The target is an acyl carrier protein from Streptomyces.

Target sequence: MDETAGVTVAPADASGPAEADVVRTVVDALSSTLGVPGGVDAHDDFFELGGNSLLAAQTVALLRRRLGVKVTVRELFTARTAAALAALIGPRVLAARS

Starting minibinder: SSLNALSEAADAGGTEPTPANIREREKLLRLKKRILKNAKKDRKQMKKSGKPEFKELIAELKDIIKLWKILIKASKARIAAMKAA

Structure prediction before any mutation:
Amino acid sequence: MDETAGVTVAPADASGPAEADVVRTVVDALSSTLGVPGGVDAHDDFFELGGNSLLAAQTVALLRRRLGVKVTVRELFTARTAAALAALIGPRVLAARS
Amino acid sequence: SSLNALSEAADAGGTEPTPANIREREKLLRLKKRILKNAKKDRKQMKKSGKPEFKELIAELKDIIKLWKILIKASKARIAAMKAA
Repeated sequence: MDETAGVTVAPADASGPAEADVVRTVVDALSSTLGVPGGVDAHDDFFELGGNSLLAAQTVALLRRRLGVKVTVRELFTARTAAALAALIGPRVLAARS
Repeated sequence: SSLNALSEAADAGGTEPTPANIREREKLLRLKKRILKNAKKDRKQMKKSGKPEFKELIAELKDIIKLWKILIKASKARIAAMKAA
């Protein structure tokens, strides 16, 4: 597999789009509940952006509806970022699809 | 679950005991202390409100506050160990 670096890599494509969708969904939920103009970056800290306990509960409720899996306020507090939360819950989303 | 492992990764600070990594972990410790203080305040205000829609969140915050005290103690110990290295 010593072809071009720009060519599609099957393992990354097979798992990458589904995981990217989870990250995007979490970013969108944080952006919506925080009301951040221009959107939230996947590595922005929810609490540094002005997040609080009520906004965390609202974000988690939105994620439960959009992803169809259990997500807890405790997990958002611990993860603090969309990327970390998506990494935590992503396997649940993928498992729920199968 | 791997929640503790994910919490360690999310702290973003490097593990090598360099001055830069120690400063980064000290910034994260200050943030964690602020999050704990605010979670306690939020929970107290929600309990005072008497609103039934907060009942589940009040319970979740109790567990979060307990966890955060443990995480802050662990963070202090990590920083102390890095400074001693």

Structures and outcomes alike are computed rather than measured, with each change in binding reflecting how a model judges that variant's interface.

## Candidate 1: L31V and L67M

Let's talk about L31V with L67M. The pair leaves predicted binding about the same. Val31, in the binder's first helix, rests against target Glu48 as leucine did, and Met67, in the second, keeps the contact with target Arg74. Both swaps stay hydrophobic and keep their partners, which probably explains the tolerance despite some shifts nearby. The template, meaning the best design so far, remains the starting sequence.

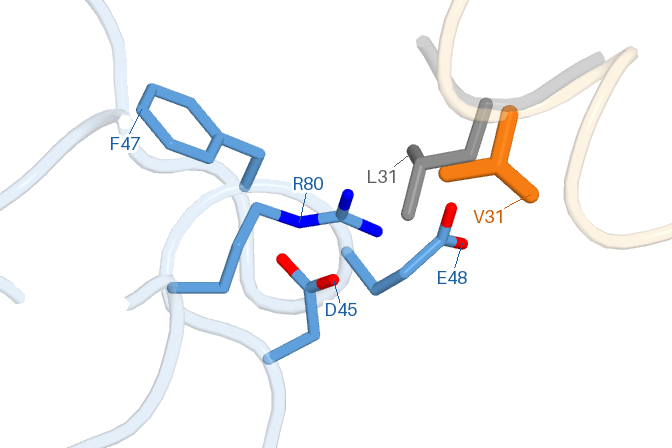
L31V beside target Asp45, Phe47, Glu48 and Arg80, with the old side chain gray, the new one orange and target residues blue. These views use one predicted model apiece and draw its polar contacts as dashes; the description keeps to bonds found in a majority of the models.

## Candidate 2: L6A and D11E

Swapping in L6A and D11E is predicted to leave an equally good binder. Both sit in the binder's N-terminal loop. Ala6 gives up leucine's contact with target Leu88, and Glu11 loses aspartate's faint brush with target Arg80. Those contacts seem to contribute little, and the template stays.

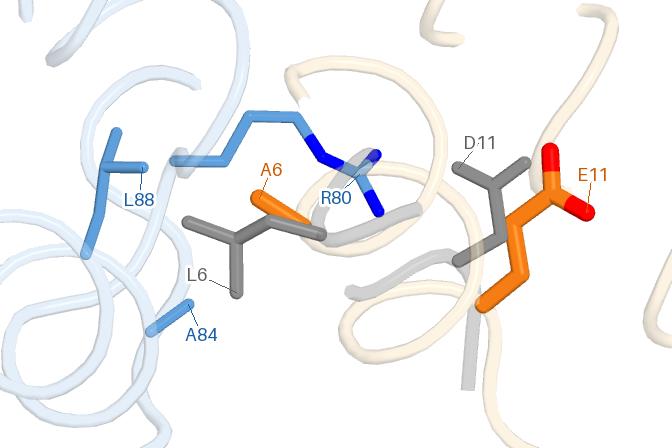
L6A and D11E with target Arg80, Ala84 and Leu88.

## Candidate 3: L3N and D42P

The outcome of L3N with D42P is a large loss of predicted binding. In the loop, Asn3 lets go of target Arg74 and Thr78. In the first helix, Asp42 hydrogen-bonded to both the backbone and side chain of target Ser53, whereas Pro42 merely leans on target Asn52. Binder Asn38 gains a hydrogen bond to the backbone of target Gly51, apparently without making up the difference. I suspect the lost Ser53 bonds and proline's strain on the helix, though Asn3 may contribute.

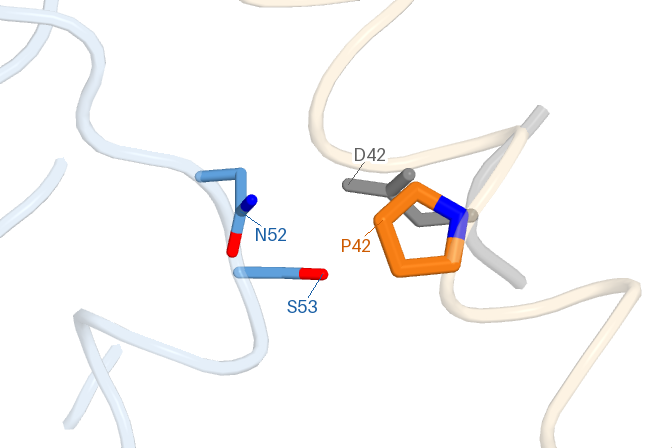
D42P beside target Asn52 and Ser53.

## Candidate 4: L31I and E60P

By the model's reckoning, the L31I and E60P variant is a far weaker binder than the template. Leu31 lay against target Glu48 and Glu60 against target Val73, but the variant cannot be placed reliably, so there are no new contacts to read. Proline inside the second helix is the likelier cause, since it lacks the amide hydrogen that helical bonding needs.

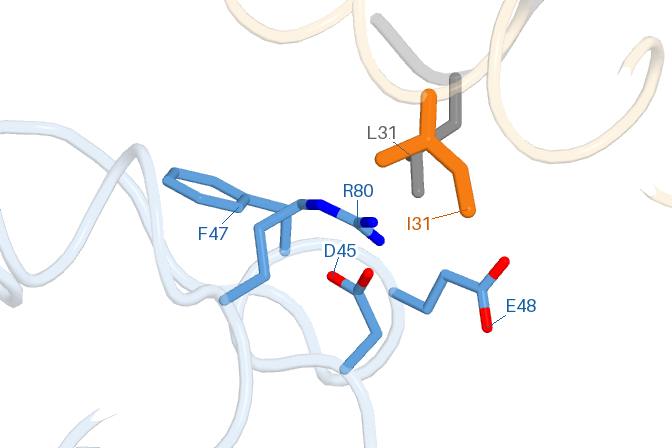
L31I laid onto the earlier design's pose, near target Asp45, Phe47, Glu48 and Arg80.

## Candidate 5: L57Q and E60R

Now let's talk about L57Q with E60R. The pair badly hurts predicted binding, and no convincing complex emerges. In the template's second helix, Leu57 nestles against target Ala57 and Val73, and Glu60 also meets that valine. A polar glutamine plausibly suits this greasy patch poorly, although its effect cannot be separated from the charge reversal at binder position 60.

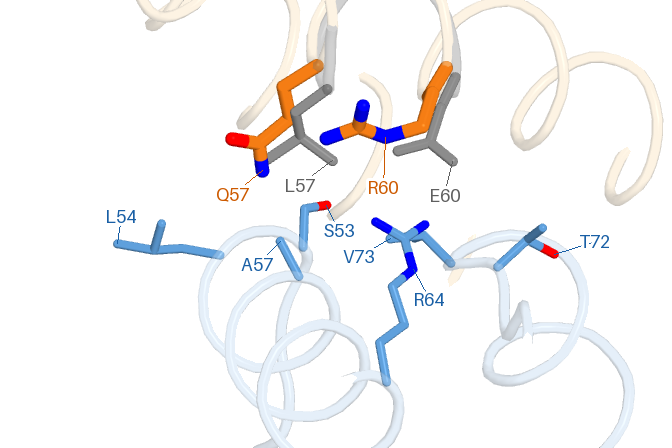
L57Q and E60R laid onto the earlier design's pose, with target residues including Leu54, Ala57, Arg64 and Val73.

## Candidate 6: A39I and F54M

Swapping in A39I and F54M is expected to leave a much weaker binder. Met54, in the second helix, only grazes target Leu54, as phenylalanine did. In the first helix, Ala39 just reached target Ser53 and Phe77, while Ile39 presses on that phenylalanine. Meanwhile binder Ile35 and Leu61 lose the same ring, and Leu31 loses target Glu48. The extra bulk may wedge its neighbors off the surface.

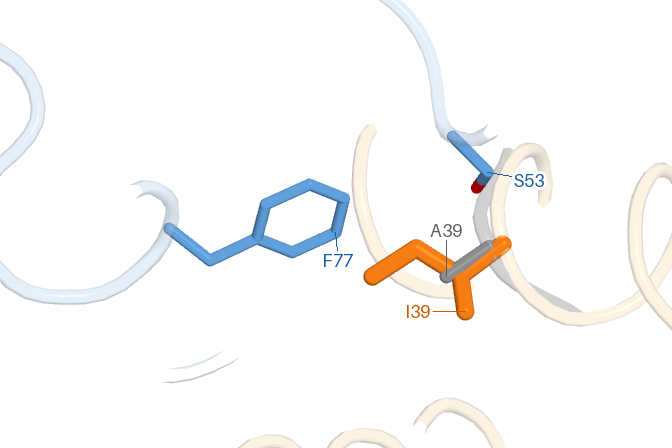
A39I beside target Ser53 and Phe77.

## Candidate 7: I35V and L61Q

The outcome of I35V with L61Q is a steep drop in predicted binding, with no dependable placement on the target. In the template, Ile35 covers target Phe47 and Phe77 from the first helix, and Leu61 meets target Ser53 and Phe77 from the second. Shortening one and making the other polar probably undoes the hydrophobic enclosure of target Phe77, but either swap could dominate.

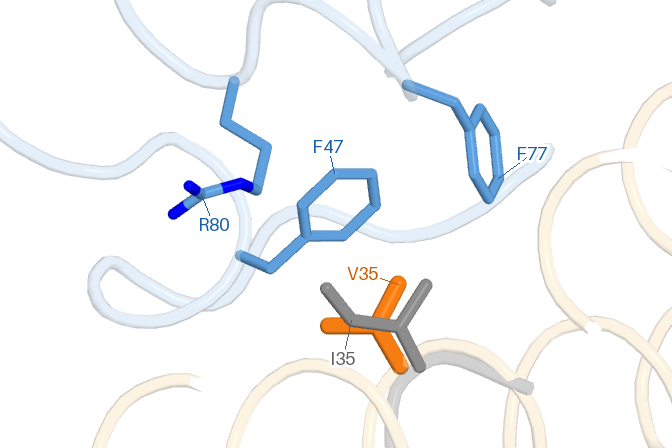
I35V laid onto the earlier design's pose, near target Phe47, Phe77 and Arg80.

## Candidate 8: E60Y and W68I

By the model's reckoning, the E60Y and W68I variant binds far more weakly than the template. Both swaps lie in the second helix, where Glu60 touched target Val73 and Trp68 spread over target Phe77 and Thr78. The variant's position is too uncertain to interpret. Isoleucine may lack the reach and flat face of the aromatic ring, though Tyr60 could also be responsible.

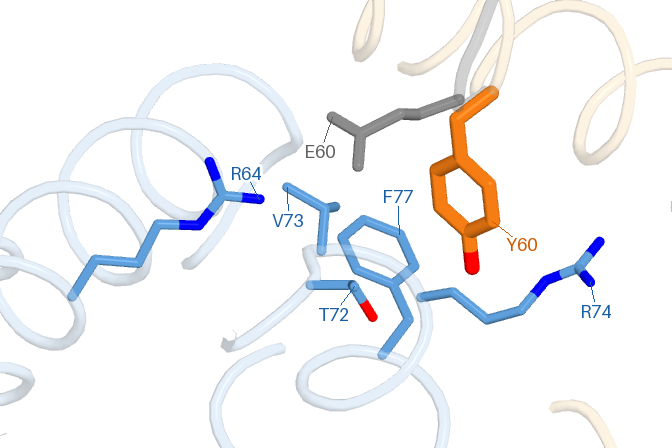
E60Y with target Arg64, Thr72, Val73, Arg74 and Phe77.

## Candidate 9: L28D and L71M

Let's turn to L28D with L71M. The pair helps predicted binding. Leu28, in the first helix, hardly reached target Arg80, whereas Asp28 forms a salt bridge with it. Binder Lys32 now also sits near that arginine, a like-charge pairing that the aspartate may soften. Position 71, in the second helix, has no lasting target contact before or after, so the salt bridge is the likelier explanation, though it is not tested alone. Both swaps enter the template.

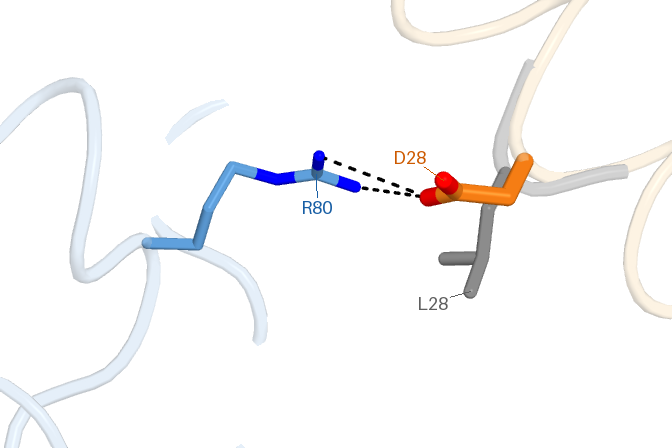
L28D beside target Arg80.

## Candidate 10: L31I and W68Y

Swapping in L31I and W68Y is predicted to give a stronger binder than the new template. Ile31 keeps target Glu48 but drops a contact that leucine had with target Arg80. Tyr68 gives up target Thr78, stays against target Phe77 and adds a hydrogen bond to its backbone. Elsewhere, binder Leu67 picks up target Arg74, and Glu60 loses a hydrogen bond to the backbone of target Val73. A ring that both packs and hydrogen-bonds could explain the gain, but the swaps share the credit, and both are carried forward.

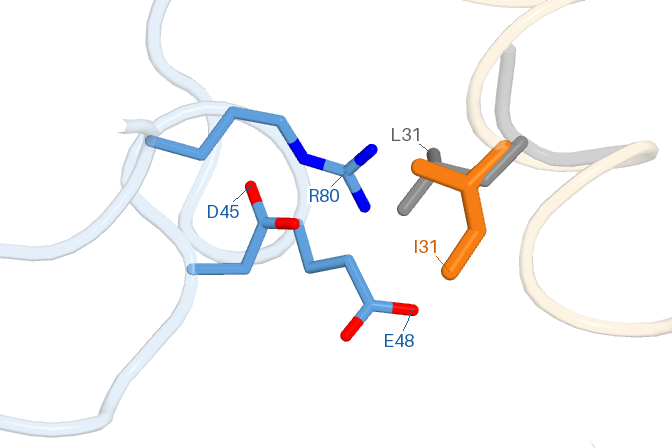
L31I beside target Asp45, Glu48 and Arg80.

## Candidate 11: I35Y and E60G

The outcome of I35Y with E60G is a large loss of computed binding. Tyr35 keeps target Phe47 and Arg80 and gains a hydrogen bond to target Asp45, but loses isoleucine's hold on target Phe77. Gly60 no longer reaches target Val73 and may loosen its helix. The new polar bond seems a poor exchange for the lost packing.

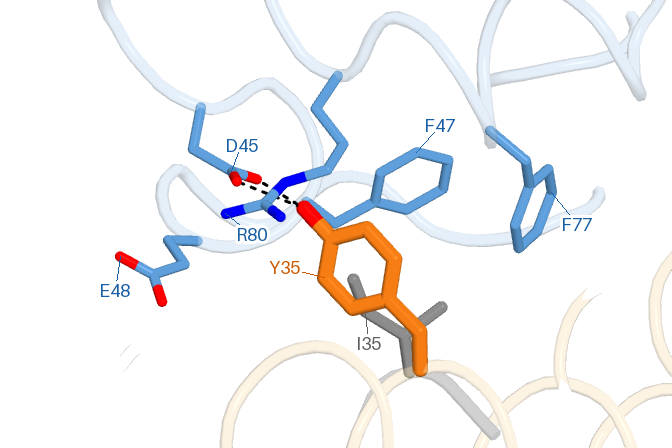
I35Y among target Asp45, Phe47, Glu48, Phe77 and Arg80.

## Candidate 12: A39P and L67R

In the model's estimate, the A39P and L67R variant is a much weaker binder than the template, and it finds no trustworthy docking position. Ala39 sat at the edge of target Ser53 and Phe77, and Leu67 lay along target Arg74. Proline could distort the first helix, and Arg67 would bring two positive charges together. Either might be enough.

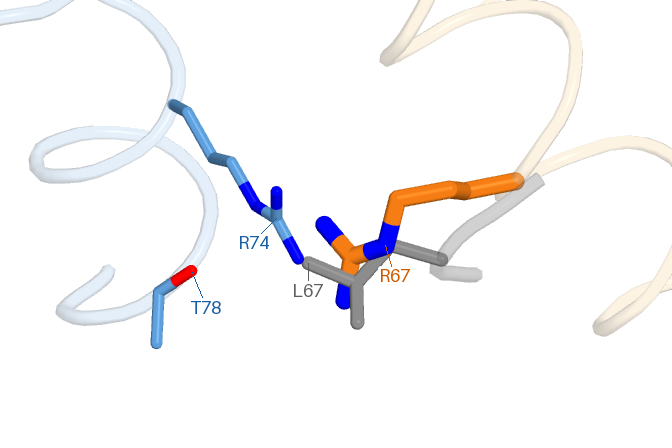
L67R with target Arg74 and Thr78.

## Candidate 13: D42Y and M46I

Let's talk about D42Y with M46I. These first-helix swaps hurt predicted binding, and the binder moves to a different site. Asp42 had bonded to target Ser53, and Met46 had covered target Leu54. Now Tyr42 hydrogen-bonds to the backbone of target Glu19 and lies on target Pro91, Gly90 and Leu94, while Ile46 also meets that glutamate. I read the move as a sign that the original anchoring is lost.

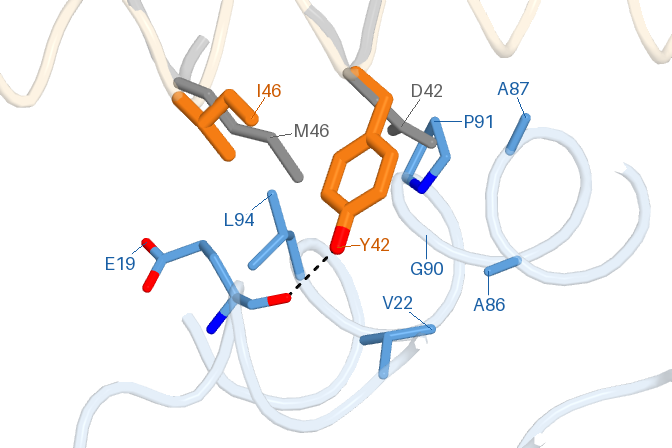
D42Y and M46I, with the old binder laid onto the new pose, near target Glu19, Gly90, Pro91 and Leu94.

## Candidate 14: E60K and I64V

Swapping in E60K and I64V leaves predicted binding about where it was. Both second-helix positions ease away from target Val73: Lys60 only skims it, and Val64 loses it while keeping target Arg74 and Phe77. These particular valine contacts appear dispensable, and binder position 60 does not seem to require an acid. The template is unchanged.

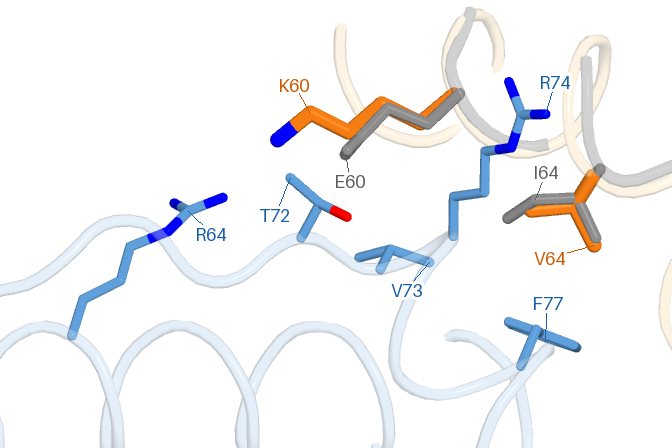
I64V and E60K with target Arg64, Thr72, Val73, Arg74 and Phe77.

## Candidate 15: D42N and E60I

The outcome of D42N with E60I is a sharp fall in predicted binding, with the binder docked differently. Asn42 makes neither of aspartate's hydrogen bonds to target Ser53 and only brushes target Leu54. Ile60 trades target Val73 for target Ala57, Val60, Ala61 and Arg64. Since asparagine is so close to aspartate in shape, the charge may matter, although a hydrophobic Ile60 could itself draw the binder out of place.

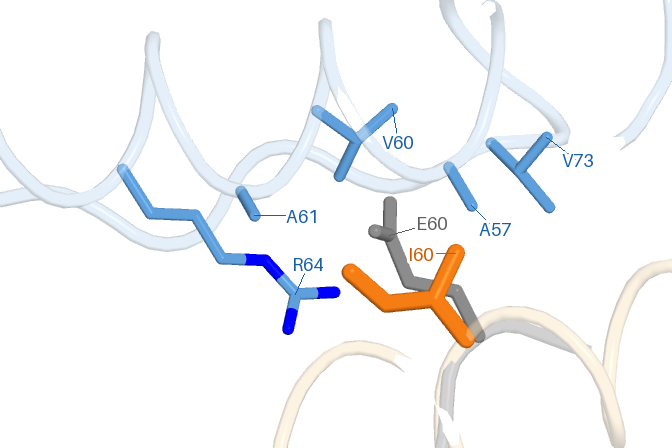
E60I, with the old binder laid onto the new pose, near target Ala57, Val60, Ala61, Arg64 and Val73.

## Candidate 16: D28R and A39Y

By the model's reckoning, the D28R and A39Y variant is a far weaker binder than the template, with no well-defined bound arrangement. Arg28 would replace the salt bridge to target Arg80 with repulsion, and Tyr39 would put a large ring where alanine sat beside target Ser53 and Phe77. Both are plausible causes, and neither swap is kept.

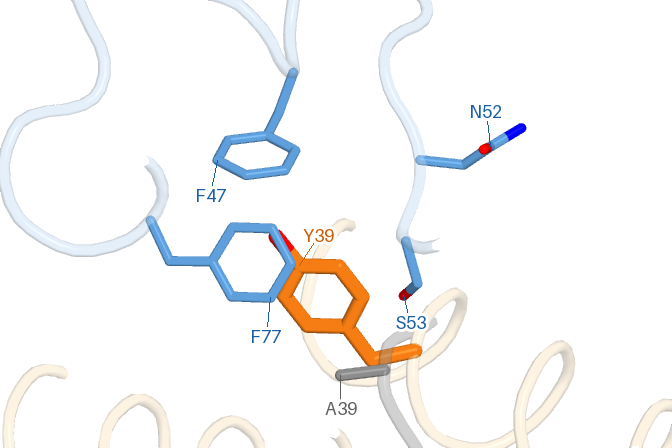
A39Y with target Phe47, Asn52, Ser53 and Phe77.

## The resulting design

The best design overall is candidate 10, carrying L28D, L31I, W68Y and L71M. It is predicted to bind far better than the start, and its interface is modelled with confidence.

Final sequence: SSLNALSEAADAGGTEPTPANIREREKDLRIKKRILKNAKKDRKQMKKSGKPEFKELIAELKDIIKLYKIMIKASKARIAAMKAA

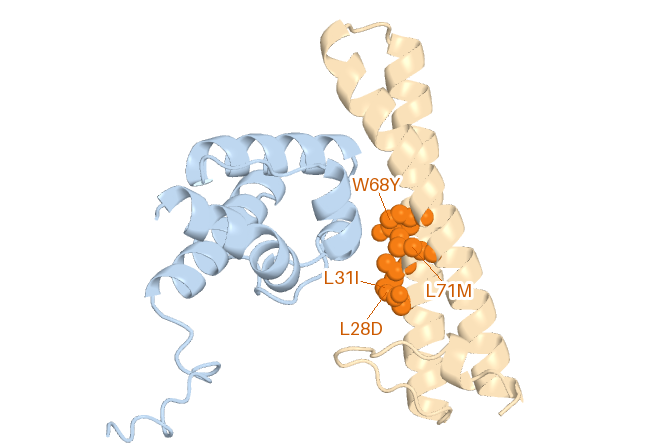
The whole final complex, with the target pale blue, the binder pale orange and the side chains that differ from the start as orange spheres.

## What this target wants

Every candidate pairs two swaps, so the preferences of single positions are inferences. The predictions favor a hydrophobic cradle around target Phe77, built from binder Ile35, Leu61 and Ile64, with valine tolerated at 64. An aromatic at binder position 68 completes it, and tyrosine there adds a hydrogen bond to the target's backbone. Nonpolar side chains extend the surface: binder Met46 on target Leu54, Leu57 on target Ala57 and Val73, Ile31 on target Glu48, and Leu67 on target Arg74. The predictions also favor two acids on the binder's first helix, Asp42 for target Ser53 and Asp28 for target Arg80.

They favor keeping binder position 39 small, and they disfavor prolines in the helices, polar replacements for Leu57 or Leu61, and arginines facing the target's arginines. Binder position 60 accepts glutamate or lysine, while its other replacements all come with a second suspect swap. Loop positions 6 and 11 appear forgiving. Above all, a new contact is not predicted to pay when it comes at the expense of the packing around target Phe77 or the hydrogen bonds to target Ser53.